Design review of a minibinder against a bacterial CheW-like domain-containing protein

The target is a bacterial CheW-like domain-containing protein, with the sequence: MNNDTVGRTPRRWLEPSTALNRFKPPPGIAGGLVATENRRARYGFRIGGIGLLIDQKTTSEVLERWVVYPLPNVPPWFPGLINLRGNLAPVFDMKQFLQLEEGSREKRWLLVLDQDEGAVGLFIDGLPRPAITRQTLSRLPPLAAALRPHIAGGYVQDEHVWLEFDHRSFFRTLGGQVAEMP

The starting binder is: SEKLEKIRNALRQILKGNPIIAGFALGLIERGIKSEEETARQYLKVVKKALGDNKEAQRIAEEALS

Here is the predicted structure of the unmutated complex.
Amino acid sequence: MNNDTVGRTPRRWLEPSTALNRFKPPPGIAGGLVATENRRARYGFRIGGIGLLIDQKTTSEVLERWVVYPLPNVPPWFPGLINLRGNLAPVFDMKQFLQLEEGSREKRWLLVLDQDEGAVGLFIDGLPRPAITRQTLSRLPPLAAALRPHIAGGYVQDEHVWLEFDHRSFFRTLGGQVAEMP
Amino acid sequence: SEKLEKIRNALRQILKGNPIIAGFALGLIERGIKSEEETARQYLKVVKKALGDNKEAQRIAEEALS
């Protein structure tokens, strides 16, 4: 069972409010939505050096701990399945899929996108964070061929890039590619 | 084989609610993890274990594995 429990203090459940509060808008933003309709925080996550935006219509949650049920004879970027409240969801290791550098300093979390039968899980580096999506990229950076078709555009925030990621298209295509591998 | 097809059908029934998992599981079994009965059994056992509290999944899996 591969997870990130090694070296942690004695096991206790991460208080749901503490973990979930990291995704709540700052209190001032929540109160300010009545006053400023045009400010909307988008959330993004990182896979190595790649920043990806969560689709605004997507439900998401972050898990600090998980149990992956490994499948035999699968690619290493598909570690297996997780049980989310009675529904199975696939888990993907996008760093392995994209052949990105390991060794991120940030803690690894499991990000779940969508719910129920449409849910997918992927490992991310650090927690999702607010992204300011005002300054549009004029040109996308070089992207892996497997990722490029699922990136609709991007933004610059200071020296960070946030890419508009169509995860449904990506994971649907990825599932189809595995089913059709020679 | 007749047993391999029973196992495939059990997987289809249990996984039909998630098209991404169904695509992976059925595709891997058919494509060339040799379509062997043993690999399909292992896959179904994993799915059965992952859905331990799902009585219908347990019944379907147990029948196909028996």

All structures and binding effects described here are computed, and none is measured.

The first variant is Arg31Lys + Tyr43Glu. Binder Arg31, in helix 2, hydrogen-bonds to the backbone of target Val178, Ala179 and Met181, while Tyr43, in helix 3, rests on the target's Leu71 and Pro72. The variant comes out behind in the prediction. Glu43 keeps both neighbors, but Lys31 makes no lasting contact. Losing arginine's hydrogen bonds and placing a charge against nonpolar residues could each contribute.

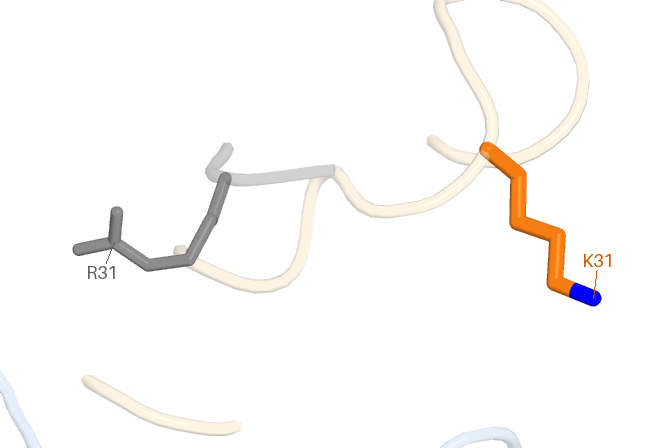
Arg31Lys, with the old binder laid onto the new pose, shows the old side chain in gray and the new in orange; target residues, blue in the close-ups, are too distant to appear here. In every panel, a dashed line is a polar contact in that particular model; the description keeps to bonds found in a majority of the models.

Thr39Asn + Tyr43Val replaces the same tyrosine and a threonine that only grazes target Asn73. The prediction is essentially unchanged, so the starting binder stays. Asn39 remains peripheral, and Val43 reaches only the target's Pro72. Binder Leu28 now meets target Leu71, which may make up for the missing ring.

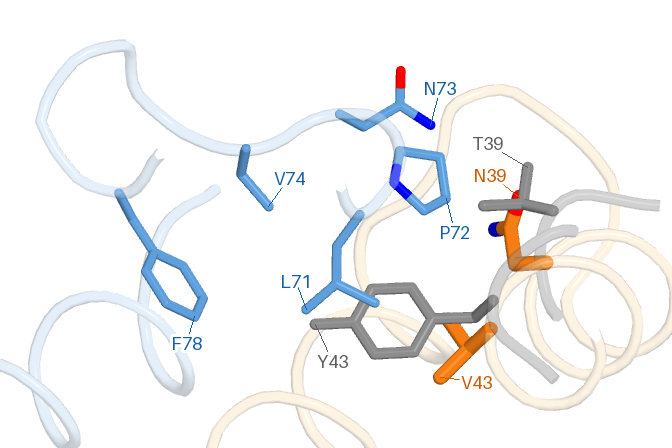
Thr39Asn + Tyr43Val is shown with target Leu71, Pro72, Asn73, Val74 and Phe78.

Arg31Lys + Tyr43Asp again alters the arginine bonded to the target's C-terminal backbone and the tyrosine on target Leu71 and Pro72. It is computed to be strongly unfavorable. Lys31 touches target Met181 and Pro182 without hydrogen bonding, and Asp43 keeps the tyrosine's neighbors. Aspartate may fare worse than glutamate because it holds its charge on a shorter side chain and suits a helix less well.

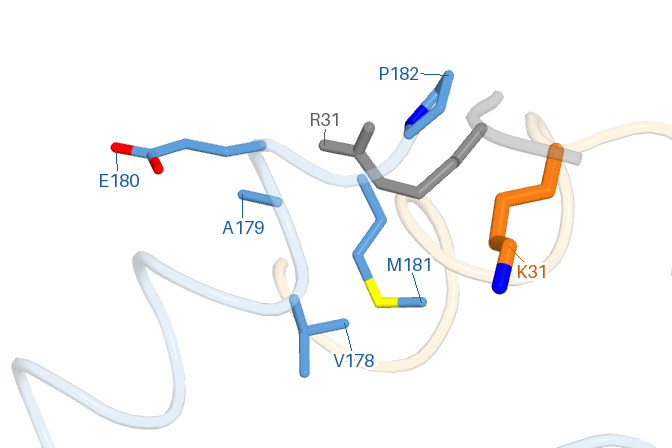
Arg31Lys is shown with target residues Val178 through Pro182.

In Phe24Trp + Lys49Glu, the original phenylalanine in helix 2 sits among the target's Trp77, Phe78, Phe92, Leu174, Gly175 and Val178, and the lysine in helix 3 lies against target Tyr69. The pair is expected to reduce affinity. Glu49 keeps its neighbor, but Trp24 loses target Trp77, and binder Leu28 and Arg31 lose contacts with target Val74 and Val178, respectively. The larger ring may shift helix 2, though neither edit is tested alone.

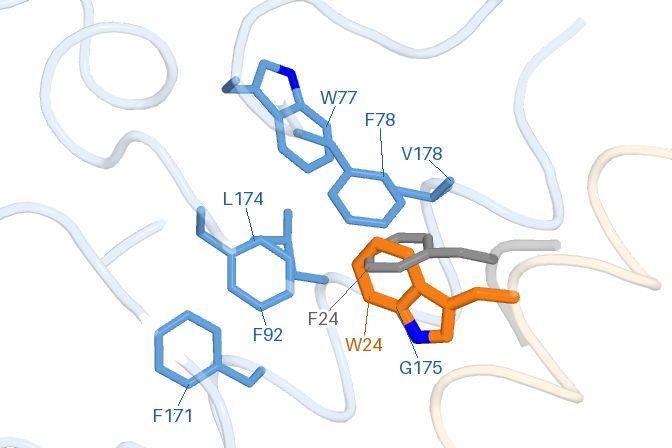
Phe24Trp is shown with target Trp77, Phe78, Phe92, Phe171, Leu174, Gly175 and Val178.

Gly27Asn + Ala50Ile changes a glycine just within reach of target Ala179 and an alanine that touches target Tyr69 and Leu88 and hydrogen-bonds through its backbone to target Asn83. This variant falls behind in the prediction. Asn27 settles against the target's Ala179 and Ile50 adds its Leu81 and Asn83, while binder Ile21 loses target Leu81. The new isoleucine may be displacing existing packing.

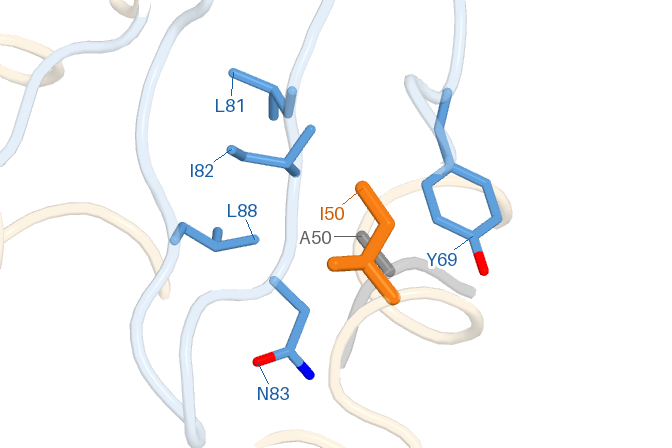
Ala50Ile is shown with target Tyr69, Leu81, Ile82, Asn83 and Leu88.

Ala50Val changes only that alanine beside target Tyr69 and Leu88. It is computed to be unfavorable. Valine retains the alanine's contacts and also presses against target Asn83, so lost contacts are not the explanation. Like isoleucine, it branches at the beta carbon, which may be awkward at this end of helix 3.

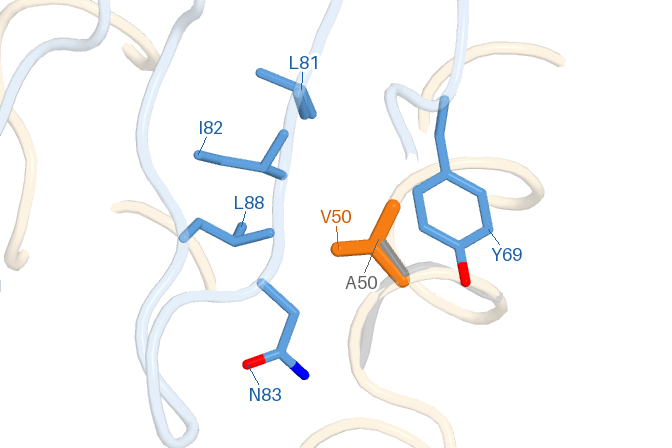
Ala50Val is shown with target Tyr69, Leu81, Ile82, Asn83 and Leu88.

Tyr43Met swaps the ring on target Leu71 and Pro72 for a flexible chain. The edit is expected to reduce affinity. Methionine reaches only the target's Pro72, as valine did, but here binder Leu28 does not pick up target Leu71, which may account for the difference.

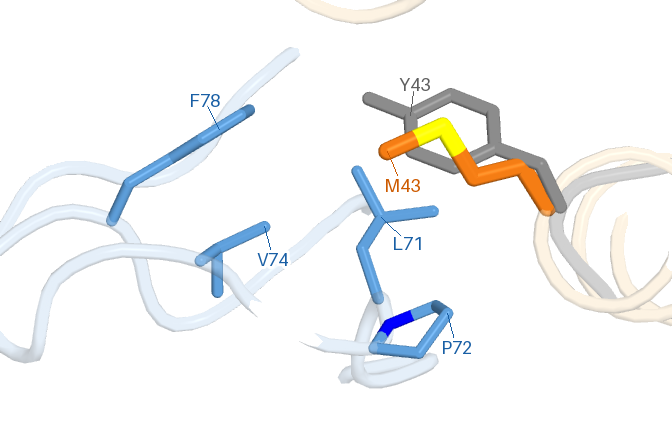
Tyr43Met is shown with target Leu71, Pro72, Val74 and Phe78.

Next is Asn18His + Ile21Val. Binder Asn18, in the loop before helix 2, hydrogen-bonds to the backbone of target Leu88 and Glu117, and Ile21 covers the target's Leu81, Leu88, Ala89 and Pro90. The variant comes out ahead in the prediction and becomes the best design so far. His18 keeps the bond to target Leu88, gives up Glu117 and lies against Asn87 and Leu88, while Val21 releases that leucine. The smaller valine may leave room for the histidine ring, but their contributions cannot be separated.

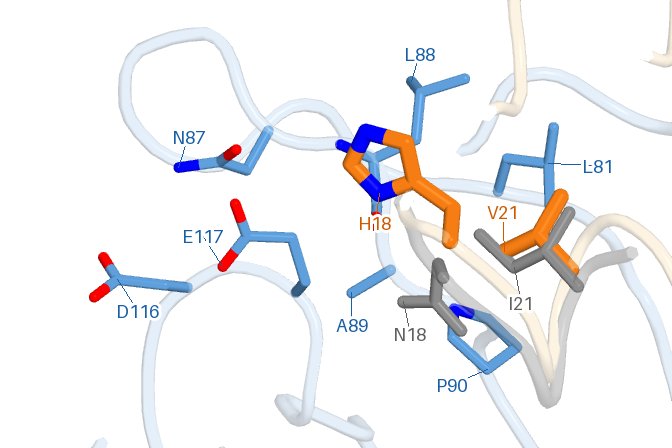
Asn18His + Ile21Val is shown with target Leu81, Asn87, Leu88, Ala89, Pro90, Asp116 and Glu117.

Tyr43Leu is made on this new background, where the tyrosine also hydrogen-bonds to the backbone of target Pro72. The edit is computed to be unfavorable. Leucine still touches target Leu71 and Pro72, but the bond disappears and binder Leu28 loses target Pro75 and Phe78. Nonpolar bulk alone apparently does not reproduce the tyrosine's fit.

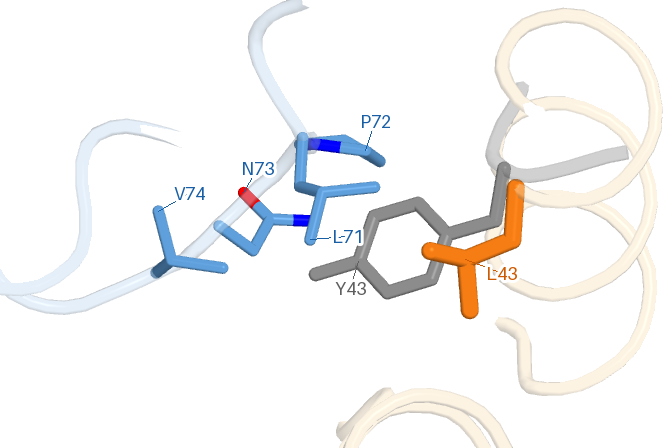
Tyr43Leu is shown with target Leu71, Pro72, Asn73 and Val74.

Phe24Arg + Lys49Pro replaces the phenylalanine in the target's hydrophobic pocket and the lysine on target Tyr69. The variant comes out far behind in the prediction. No reliable binding pose emerges, so its contacts are unknown. Burying a charge and putting proline in a helix are both plausible causes.

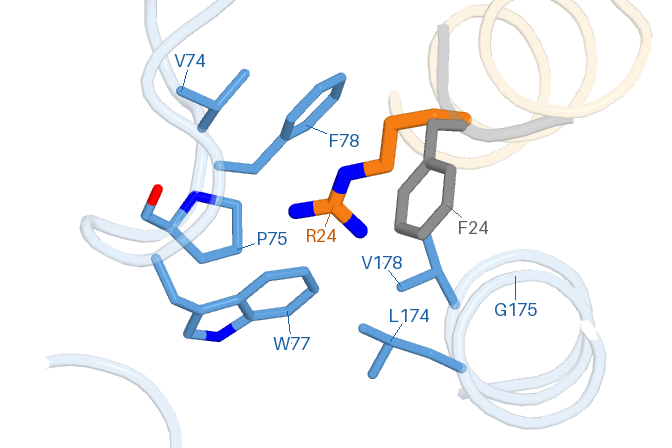
Phe24Arg, laid onto the earlier design's pose, is shown with target Val74, Pro75, Trp77, Phe78, Leu174, Gly175 and Val178.

Ala25Leu + Lys49Glu pairs an edit to a helix 2 alanine that has no consistent target contact with another to the lysine on target Tyr69. It is expected to enhance affinity, and both edits are carried forward. Leu25 reaches target Leu71, Glu49 stays on Tyr69, and binder Ile20 and Tyr43 gain target Gly118 and Val74, respectively. Filling a nonpolar gap is a plausible reason, although the glutamate's share is unknown.

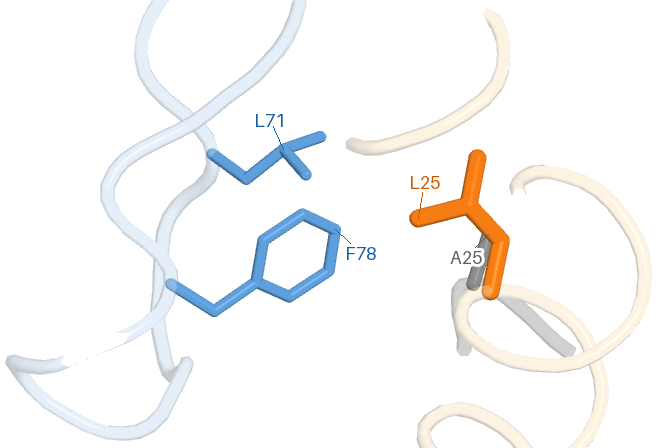
Ala25Leu is shown with target Leu71 and Phe78.

Gly23Leu adds a side chain at a helix 2 position that makes no regular contact with the target. It is computed to be favorable and joins the best design so far. Leu23 lies against Arg172 and Gly175 in the target's helix, and binder Phe24 gains target Phe171. Leucine probably extends the buried surface, and it may also steady the binder's helix better than glycine.

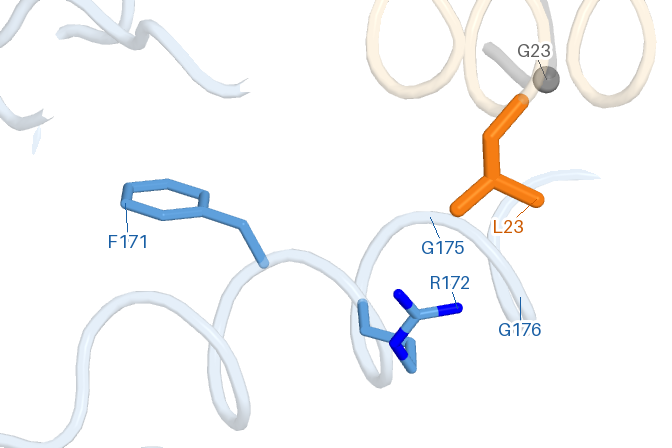
Gly23Leu is shown with target Phe171, Arg172, Gly175 and Gly176.

Ala50Leu returns to the alanine, which now touches target Tyr69 and keeps its backbone bond to target Asn83. The predicted result is about level, and alanine is retained. Leu50 adds target Leu81 and Leu88, but binder Leu25 loses target Leu71 and Tyr43 loses target Val74, so gains and losses may cancel. Leucine's tolerance fits the idea that beta branching hurts here, though the background has changed.

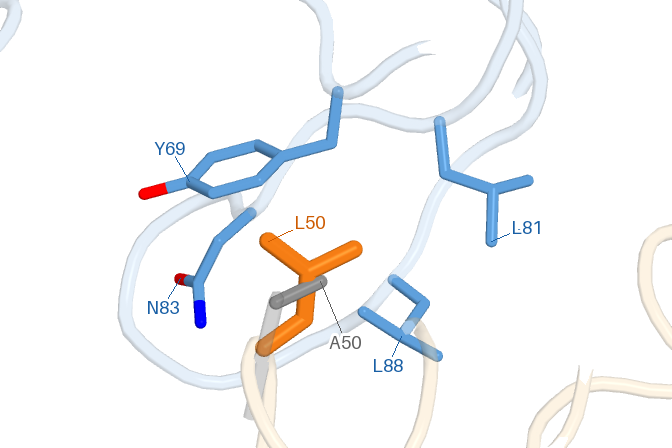
Ala50Leu is shown with target Tyr69, Leu81, Asn83 and Leu88.

Phe24Glu + Gly27Arg alters the pocket phenylalanine and the glycine that skims target Val178 and Ala179. The pair is expected to reduce affinity sharply. Glu24 holds only target Gly175, Arg27 scarcely reaches target Gly176, and binder Leu23 loses its contacts. Emptying the hydrophobic pocket is the likely main cost, although the arginine may add to it.

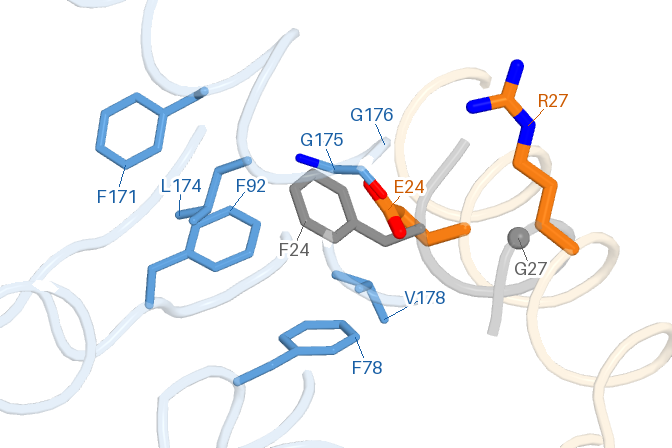
Phe24Glu + Gly27Arg is shown with target Phe78, Phe92, Phe171, Leu174, Gly175, Gly176 and Val178.

Val47Tyr + Glu49Met changes helix 3 residues that rest on target Leu88 and Tyr69, respectively. The variant lands far behind in the prediction. Tyr47 adds target Leu81, Met49 only brushes Tyr69, and binder His18 loses both its packing and its hydrogen bond with target Leu88. The large ring may crowd the histidine out, but the edits are not separated.

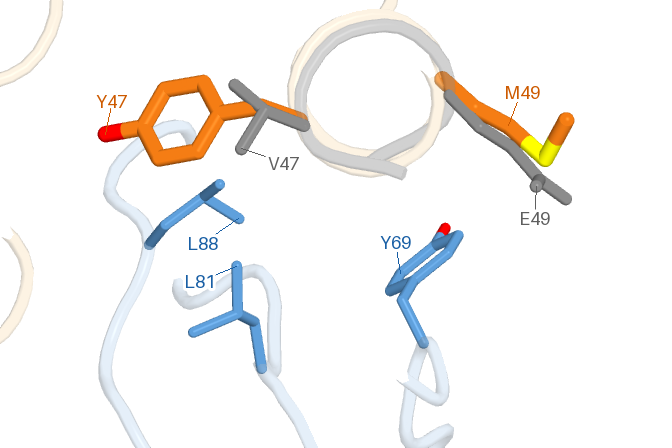
Val47Tyr + Glu49Met is shown with target Tyr69, Leu81 and Leu88.

The best design overall carries Asn18His + Ile21Val + Gly23Leu + Ala25Leu + Lys49Glu. It comes out far ahead of the start in the prediction, with a confidently modelled interface, and its sequence is: SEKLEKIRNALRQILKGHPIVALFLLGLIERGIKSEEETARQYLKVVKEALGDNKEAQRIAEEALS

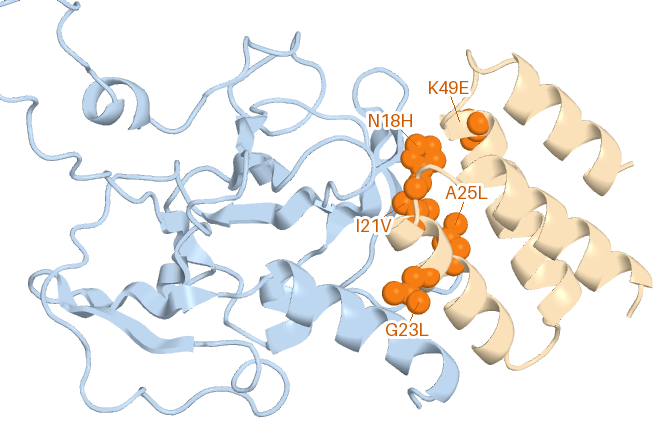
The final complex shows the target in pale blue, the binder in pale orange and the side chains that differ from the start as orange spheres.

The predictions favor a binder whose helix 2 lays nonpolar side chains across this target. Phe24 fills the pocket around target Trp77, Phe78, Phe92 and Leu174, flanked by Leu23 against the target's helix and Leu25 against its Leu71 and Phe78. His18 with Val21 suits the target strand around Leu88, and the favored designs keep Arg31 to bond to the target's C-terminal backbone. In helix 3, they keep Tyr43 on target Leu71 and Pro72, a compact Val47, and Ala50 beside target Tyr69, where leucine is tolerated. The predictions argue against methionine or leucine at binder position 43 and beta branching at 50. On the evidence of paired edits, they also discourage charge or tryptophan at 24, lysine at 31, acids at 43, a large ring at 47 and proline at 49.